Substitutions in a nanobody against an APCDD1 domain-containing protein

The target is an APCDD1 domain-containing protein from a Deltaproteobacteria bacterium, possibly a single domain of it: MNIRLAALIPFTFACGPKDAPVESAADSDAAPAALTGAELAGRWASGGCEAYDDGQGGKSYLTRDFTLTADTWTLDLGIFGDEACSYALFTVEITGPYTLGGLSQIVPGATEGDFAFGTIVWTAKDQGLADTFTGAGCGANAWEVDVPQDVSATGCIGVAHPIAECPTDHDVVALSNGQLFFGERITNMCEVDGRPKALGPFGLDPR

The starting nanobody, numbered sequentially along the chain rather than by an antibody scheme: DVQLQASGGGSVQAGGSLRLSCVASQNLSKFDYMGWYRQVPGSQRERVALIILVFRNEAGSVEGRFTISRDNAKNSIYLQMNNLKPEDSAVYYCRAYGTTDYWGQGTQVTVSS

The two are predicted to dock like this:
Amino acid sequence: MNIRLAALIPFTFACGPKDAPVESAADSDAAPAALTGAELAGRWASGGCEAYDDGQGGKSYLTRDFTLTADTWTLDLGIFGDEACSYALFTVEITGPYTLGGLSQIVPGATEGDFAFGTIVWTAKDQGLADTFTGAGCGANAWEVDVPQDVSATGCIGVAHPIAECPTDHDVVALSNGQLFFGERITNMCEVDGRPKALGPFGLDPR
Amino acid sequence: DVQLQASGGGSVQAGGSLRLSCVASQNLSKFDYMGWYRQVPGSQRERVALIILVFRNEAGSVEGRFTISRDNAKNSIYLQMNNLKPEDSAVYYCRAYGTTDYWGQGTQVTVSS
Repeated sequence: MNIRLAALIPFTFACGPKDAPVESAADSDAAPAALTGAELAGRWASGGCEAYDDGQGGKSYLTRDFTLTADTWTLDLGIFGDEACSYALFTVEITGPYTLGGLSQIVPGATEGDFAFGTIVWTAKDQGLADTFTGAGCGANAWEVDVPQDVSATGCIGVAHPIAECPTDHDVVALSNGQLFFGERITNMCEVDGRPKALGPFGLDPR
Repeated sequence: DVQLQASGGGSVQAGGSLRLSCVASQNLSKFDYMGWYRQVPGSQRERVALIILVFRNEAGSVEGRFTISRDNAKNSIYLQMNNLKPEDSAVYYCRAYGTTDYWGQGTQVTVSS
């Protein structure tokens, strides 16, 4: 079954964006309309090392660096073994087009977004992991540390799916307190009915 | 200086279940990834299941039948193997990797038709 980067256990801050009303048409401070690509265009990056816990003793540490135009997205994702994000295990670069829909009916103040996968490229930063990716048949098969591999056709270890099997990440986006939020990644976002039902725990800062 | 002790293998008829255990001599939190591999004589070891940080992966040939898990309080990882097939017969090895790569001694699984 599908093991995605979204298999991480989310940490939701209780006092977060839930106070941003979506549809107060009678309020003089009218709720924001759905976001546009022009509003998202720019660079958005993690404020620091983002820690995730699976509730079973597994921990991961991520950095996210998005470059958005009005209709394309690029993600540079760092995956680390330590809470300072100093020991990289592998990195991910994803590029593709995206489209925005209307306001989410489930997540107040969020806009639905479909982020299509154009290419998915991984780079191993650890030799044991390079050997593991080679043995798993990811990409071109012969992994070396610091040598990028295109995993678009193969996926890798169920963390990246072949693009043909999951062409689009069905997400939500919101701007709150000057930060960009994506949806929490606990459902199968390859499917429309897997679109997130809450914002993720970490906002991205404009760069 | 890290030791991994694999156990839980044995003989079982097709359709049966086994649970493999791997006990580490040190705290599992020190490892970036852990997993189960298997080897049939004359072949290279092949991946069965991994835990990388919070990510879990089971190989396609065992997807839906095998589940990897961990219990940090017991310094153990597990492989729950359901609906076993004769082609699952192999020696199963646990692995833990941080700065150094450690392997268990292996445990034999034999599935008869």

Every structure and binding outcome described here was predicted by computation, and none was measured.

Trial 1. Val54 to Ile lengthened a branched hydrophobic side chain in the binder's CDR2. The starting design, which served as the first template, had no reliable placement on the target, so Val54 had no known partners. Predicted affinity stayed about level, and the template was kept. The variant could not be placed reliably either.

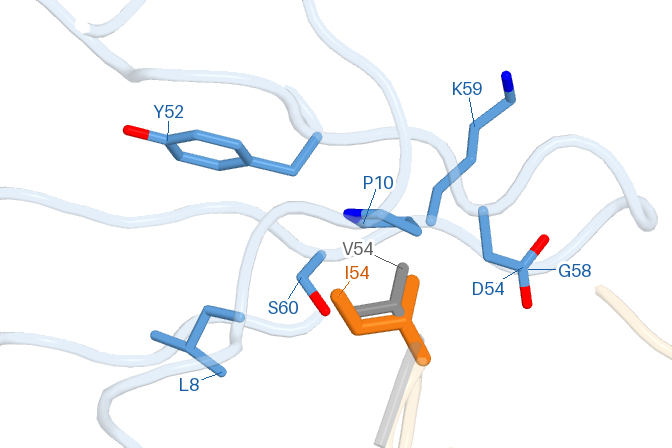
Binder Val54 to Ile near the target's Asp54, Lys59 and Ser60, with the old side chain in gray, the new one in orange and target residues in blue. Dashes in these pictures mark polar contacts in a single prediction; the text counts only contacts that most of the models share.

Trial 2. Two CDR2 substitutions were made together, Ile52 to Leu and Leu53 to Thr, at positions with no established contacts. The pair came out behind in the prediction and was dropped. One reshaped a hydrophobic side chain and the other introduced a smaller, polar one, but without a dependable pose the loss could not be traced to either.

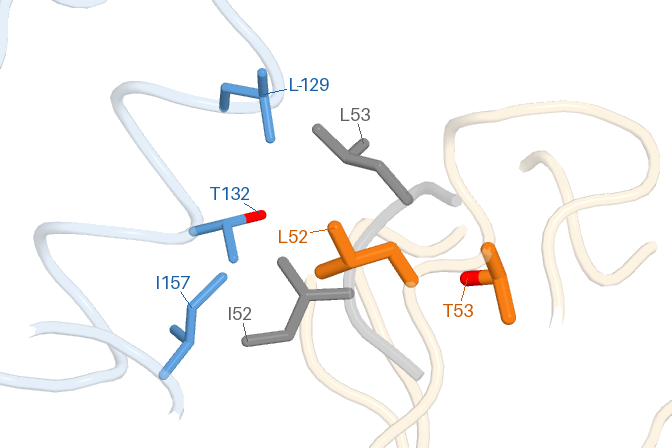
Binder Ile52 to Leu and Leu53 to Thr, with the old binder overlaid on the new pose, beside the target's Leu129, Thr132 and Ile157.

Trial 3. Phe55 to Tyr added a hydroxyl to an aromatic ring in CDR2 whose partners were unknown. Predicted affinity fell. The binding mode remained uncertain, leaving no contacts to explain why.

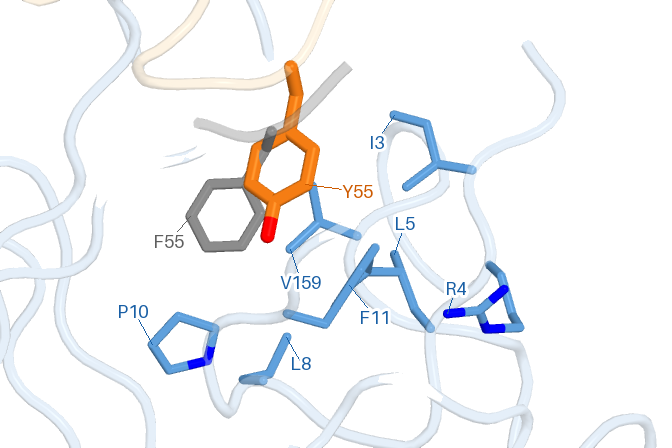
Binder Phe55 to Tyr, shown with the target's Leu5, Leu8, Phe11 and Val159.

Trial 4. In CDR3, Arg95 to Lys kept the positive charge but exchanged the guanidinium group for an amine. Arg95 had no assignable contacts at this stage. The template stayed ahead in the prediction. Lysine offers fewer hydrogen-bond donors, though with the pose unresolved there was no telling whether that mattered.

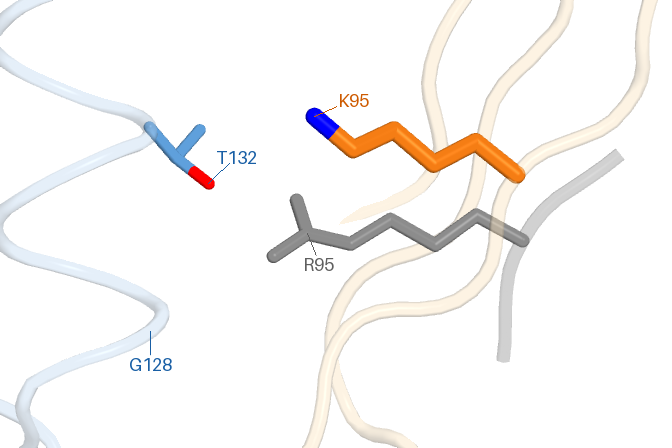
Binder Arg95 to Lys beside the target's Gly128 and Thr132.

Trial 5. Asn57 to Ile replaced a polar CDR2 residue, also without known partners, with a hydrophobic one. This variant came out behind in the prediction. It still lacked a credible position on the target, so the cause stayed open.

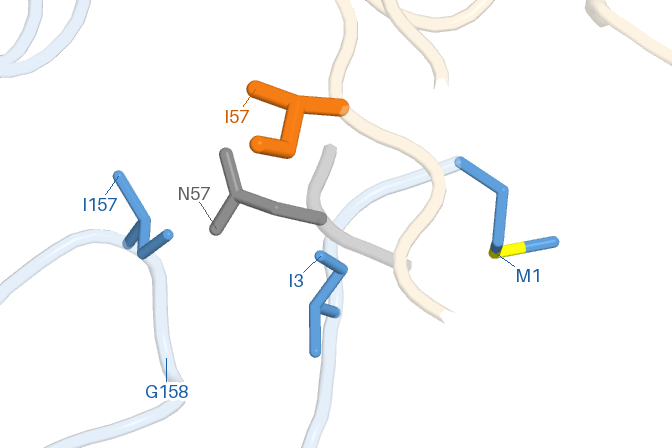
Binder Asn57 to Ile near the target's Ile157 and Gly158.

Trial 6. Tyr33 to Leu in CDR1 was combined with Phe55 to Leu in CDR2, removing two aromatic rings that had no defined contacts. Predicted affinity dropped, and the starting design remained the template. No trustworthy pose emerged, and the two effects could not be separated.

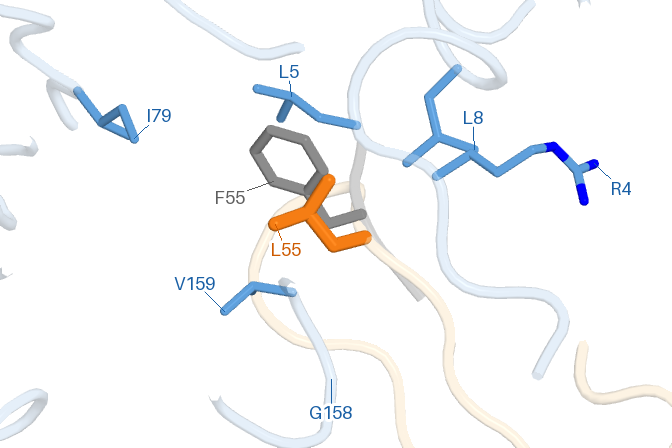
Binder Phe55 to Leu with the target's Leu5, Leu8, Ile79 and Val159.

Trial 7. Val54 to Ser and Asn57 to Asp put a small hydroxyl side chain and a negative charge into CDR2, where neither old residue had established partners. Predicted affinity rose sharply, and this design became the template. The nanobody now had a well-defined pose. Its Ser54 lay against the target's Asp54 and Lys59 and hydrogen-bonded to the target's Ser60 through both backbone and side chain. Its Asp57 rested on the target's Ile157 and hydrogen-bonded to the backbone of Gly158. A compact residue may have let the loop approach closely while the carboxylate secured another point, but the gain belonged to the pair.

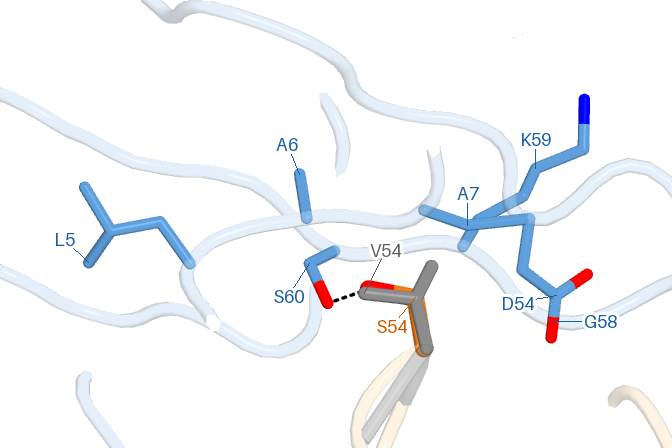
Binder Val54 to Ser among the target's Asp54, Gly58, Lys59 and Ser60.

Trial 8. Leu50 to Asp introduced a charge at the start of CDR2, where the leucine only grazed the target's Thr132. The variant finished behind the template in the prediction. Asp50 contacted the target's Gly158 and hydrogen-bonded to its backbone, but the pose moved. Binder Asp32 traded the target's Leu89 for Leu129, and binder Ile52 and Leu53 picked up the target's Phe133 and Phe90, respectively. Binder Tyr33 lost its packing against the target's Gly128 and its bond to the Leu129 backbone. The new contacts apparently did not repay the rearrangement and the cost of stripping water from a carboxylate.

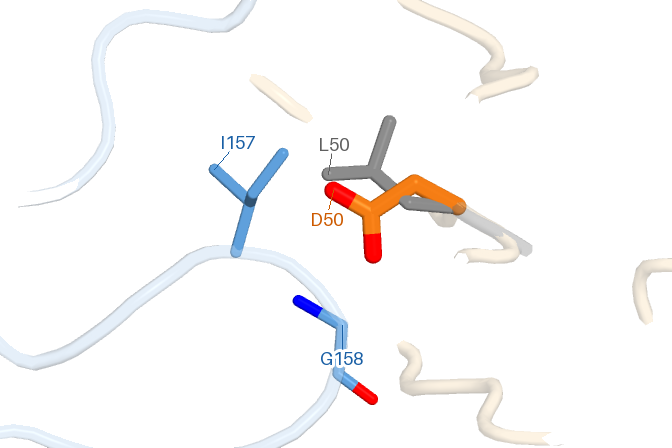
Binder Leu50 to Asp, with the old binder overlaid on the new pose, near the target's Ile157 and Gly158.

Trial 9. Ser54 to Ala removed the hydroxyl from the binder residue that touched the target's Asp54 and Lys59 and bonded to Ser60. Predicted affinity was essentially unchanged, so serine stayed. Ala54 kept the backbone hydrogen bond and packed against the target's Phe11, Asp54, Lys59 and Ser60. Elsewhere, binder Asp32 no longer sat close to the like-charged target Asp126. The hydroxyl's bond seemed dispensable, or was offset by these small changes.

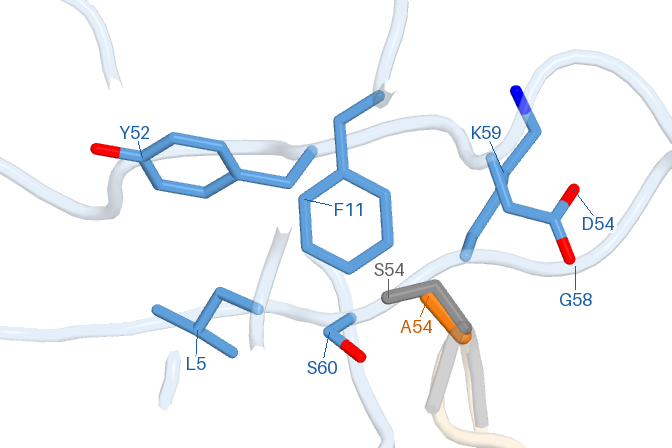
Binder Ser54 to Ala with the target's Phe11, Asp54, Lys59 and Ser60.

Trial 10. Tyr33 to Asp was paired with Ser54 to Ala. Tyr33 had packed against the target's Gly128 and Leu129 and hydrogen-bonded to both backbones, while Ser54 held its bonds to the target's Ser60. The prediction put the variant about even with the template, which was retained. Asp33 bonded to the target's Thr132 instead, and Ala54 kept its backbone bond. Binder Phe55 lost touch with the target's Ile79, and binder Asp101 came near the like-charged target Asp131. Since alanine alone had made little difference, the tyrosine's contacts appeared to be replaceable.

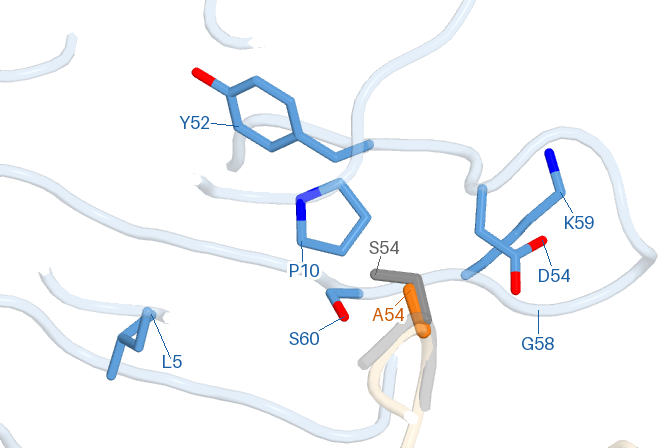
Binder Ser54 to Ala beside the target's Pro10, Asp54, Lys59 and Ser60.

Trial 11. Asp32 to Tyr exchanged a CDR1 carboxylate for an aromatic ring. The aspartate had touched the target's Leu89 and lain close to its Asp126. The variant came out ahead in the prediction and became the template. Tyr32 packed against the target's Gly81, Tyr87 and Leu89. Binder Tyr97 gained a hydrogen bond to the target's Asp126, and framework Arg70 gained one to the backbone of the target's Gly57, although binder Tyr33 lost its bond to Leu129. The ring probably helped by covering a largely nonpolar patch while removing a repulsion between two acids.

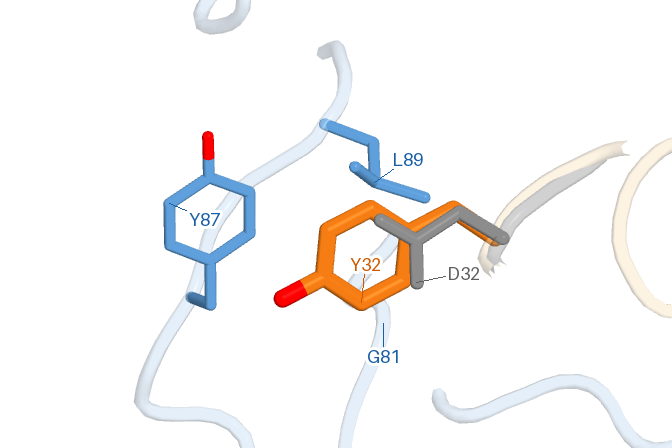
Binder Asp32 to Tyr with the target's Gly81, Tyr87 and Leu89.

Trial 12. Tyr33 to Val shrank the neighboring residue, which still packed against the target's Gly128 and Leu129 and bonded to the Gly128 backbone. A large rise in predicted affinity made this the new template. Val33 touched only Leu129, but other binder residues gained contacts with the target: Arg95 hydrogen-bonded to Thr132, Tyr97 bonded to the Gly128 backbone, and framework Arg47 packed against Ala136. The bulky tyrosine may have been keeping CDR3 from settling onto this helix. Valine would make room while preserving a hydrophobic contact with Leu129, which the aspartate in trial 10 had not done.

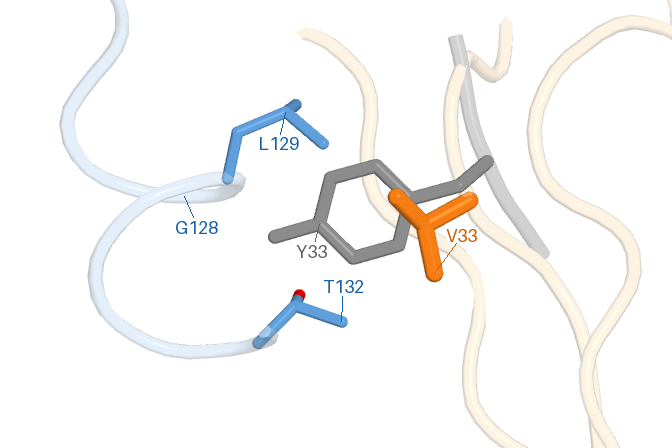
Binder Tyr33 to Val beside the target's Gly128, Leu129 and Thr132.

Trial 13. Leu53 to Arg and Phe55 to Val altered two hydrophobic CDR2 residues. Leu53 had rested on the target's Leu89, and Phe55 on its Leu5 and Val159. Predicted affinity fell steeply, and both substitutions were discarded. The design no longer had a dependable pose. A charge facing a nonpolar surface, the loss of the ring's reach, or both could have been responsible.

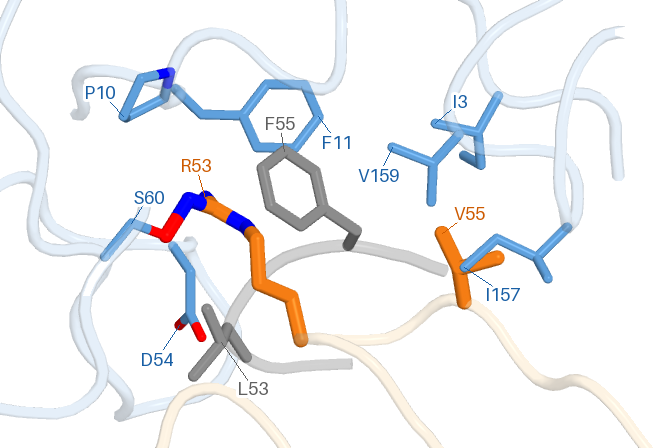
Binder Leu53 to Arg and Phe55 to Val, shown with the target's Pro10, Phe11, Ile157 and Val159.

Trial 14. Ser54 to Ala was made on the current template, in which the serine touched the target's Asp54, Gly58 and Lys59 and bonded to Ser60 through backbone and side chain. Neither design pulled ahead in the prediction, and serine was kept. Ala54 packed against the target's Asp54, Lys59 and Ser60, with the backbone bond intact. This supported the inference that small size mattered more here than the hydroxyl.

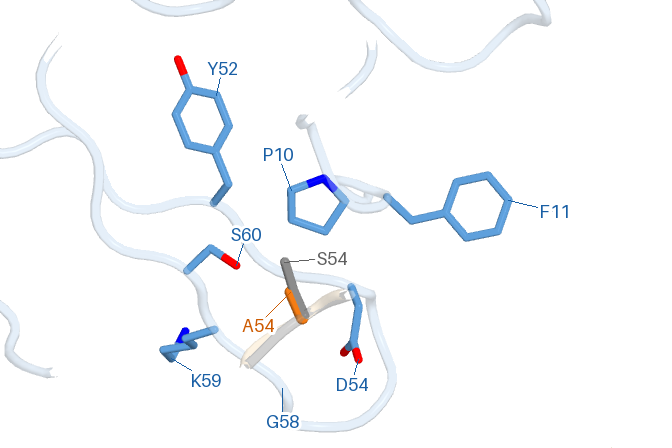
Binder Ser54 to Ala among the target's Asp54, Gly58, Lys59 and Ser60.

Trial 15. Arg56 to Thr in CDR2 was combined with Tyr97 to Arg in CDR3. Binder Arg56 had formed a salt bridge with the target's Asp54 and a hydrogen bond with its Gln56. Binder Tyr97 had packed against the target's Asp126 and Gly128 and hydrogen-bonded to both. The variant came out far behind in the prediction and could no longer be placed reliably. Threonine cannot form the salt bridge, and arginine, although opposite in charge to Asp126, may not reproduce the fit of the ring. Their separate costs were unknown.

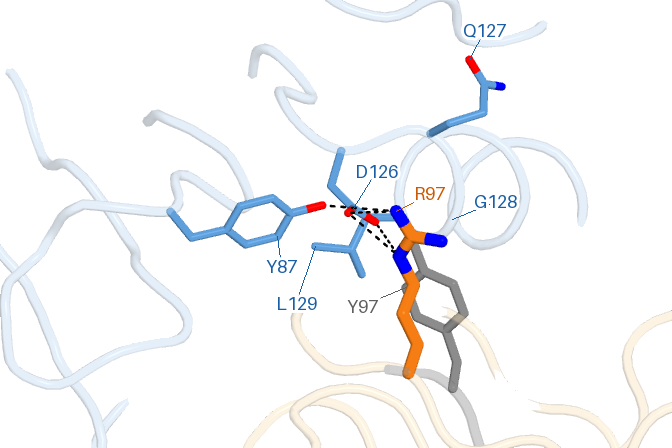
Binder Tyr97 to Arg near the target's Asp126, Gln127, Gly128 and Leu129.

Trial 16. Ser54 to His placed an imidazole ring where the binder's serine met the target's Asp54, Gly58, Lys59 and Ser60. Predicted affinity declined, leaving the template in place. His54 touched the target's Pro10, Asp54, Gly58 and Ser60 and still hydrogen-bonded to Ser60, but the bond from the binder's backbone and the Lys59 contact were gone. The larger side chain probably pushed the loop out of the close fit that serine and alanine both allowed.

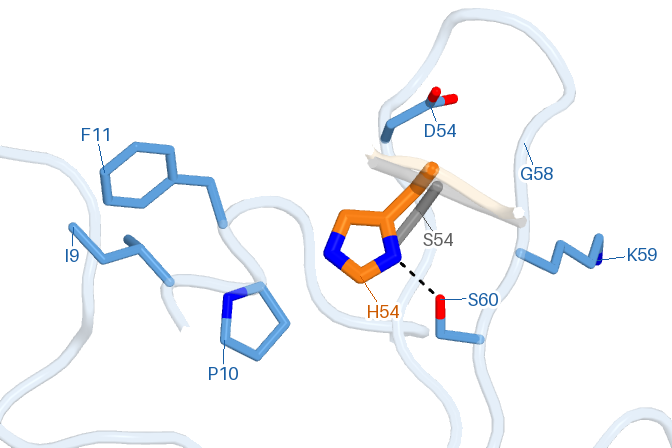
Binder Ser54 to His with the target's Pro10, Asp54, Gly58, Lys59 and Ser60.

Trial 17. Val33 to Pro changed the CDR1 residue resting on the target's Leu129. In the prediction it fell far behind the template. Pro33 still touched Leu129, now joined by binder Ile52, but the pose shifted. Binder Arg95 lost its bond to the target's Thr132, and binder Tyr97 lost both its bond and its packing with Asp126. Proline restricts the backbone and lacks an amide hydrogen, so it may have distorted the support for CDR3 despite its suitable size.

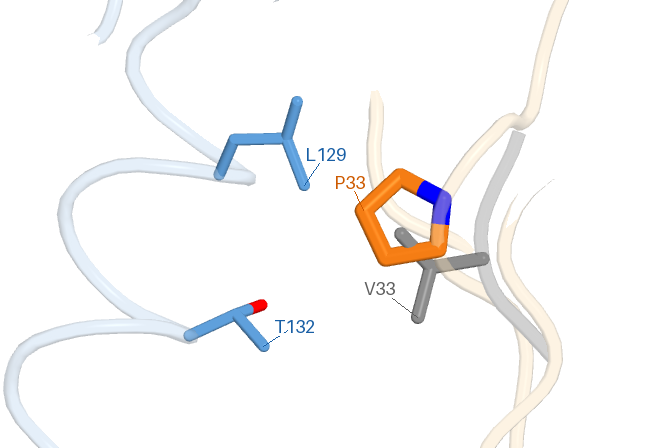
Binder Val33 to Pro beside the target's Leu129 and Thr132.

The best design overall was the template from trial 12, carrying Asp32 to Tyr, Tyr33 to Val, Val54 to Ser and Asn57 to Asp. It had a confidently modelled interface and came out far ahead of the starting nanobody in the prediction.

Final sequence: DVQLQASGGGSVQAGGSLRLSCVASQNLSKFYVMGWYRQVPGSQRERVALIILSFRDEAGSVEGRFTISRDNAKNSIYLQMNNLKPEDSAVYYCRAYGTTDYWGQGTQVTVSS

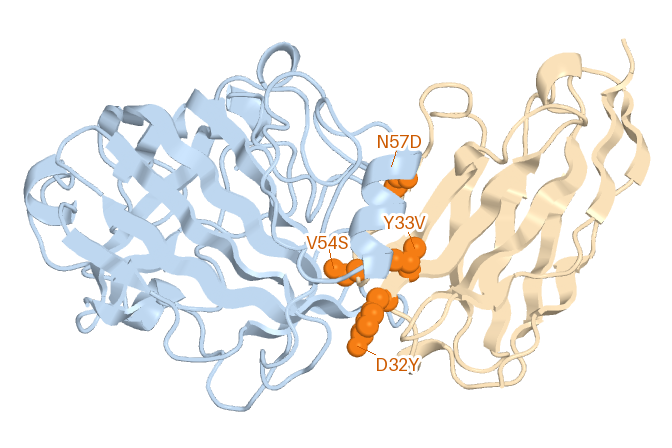
The final complex, with the target in pale blue, the binder in pale orange and side chains that differ from the start as orange spheres.

Against this target, the predictions favored an aromatic residue at binder position 32, covering the target's Gly81, Tyr87 and Leu89, and a compact hydrophobic one such as valine at 33, against Leu129. That arrangement appeared to let binder Arg95 reach the target's Thr132 and binder Tyr97 engage Asp126 and Gly128.

In CDR2, they favored serine or alanine at binder position 54, with its backbone bonded to the target's Ser60. Aspartate at binder position 57, resting on the target's Ile157, accompanied the first defined pose but was never tested alone. The best model also kept hydrophobic binder Ile52, Leu53 and Phe55 against the target's Ile157, Leu89 and Leu5 with Val159, respectively, and binder Arg56 paired with the target's Asp54. Evidence for these came mostly from double substitutions.

The predictions disfavored an acid at binder position 32 or 50, tyrosine or proline at 33 in place of valine, and a bulky histidine at 54. The heaviest predicted losses came with changes that dislodged CDR3 or removed established hydrophobic and polar anchors in pairs.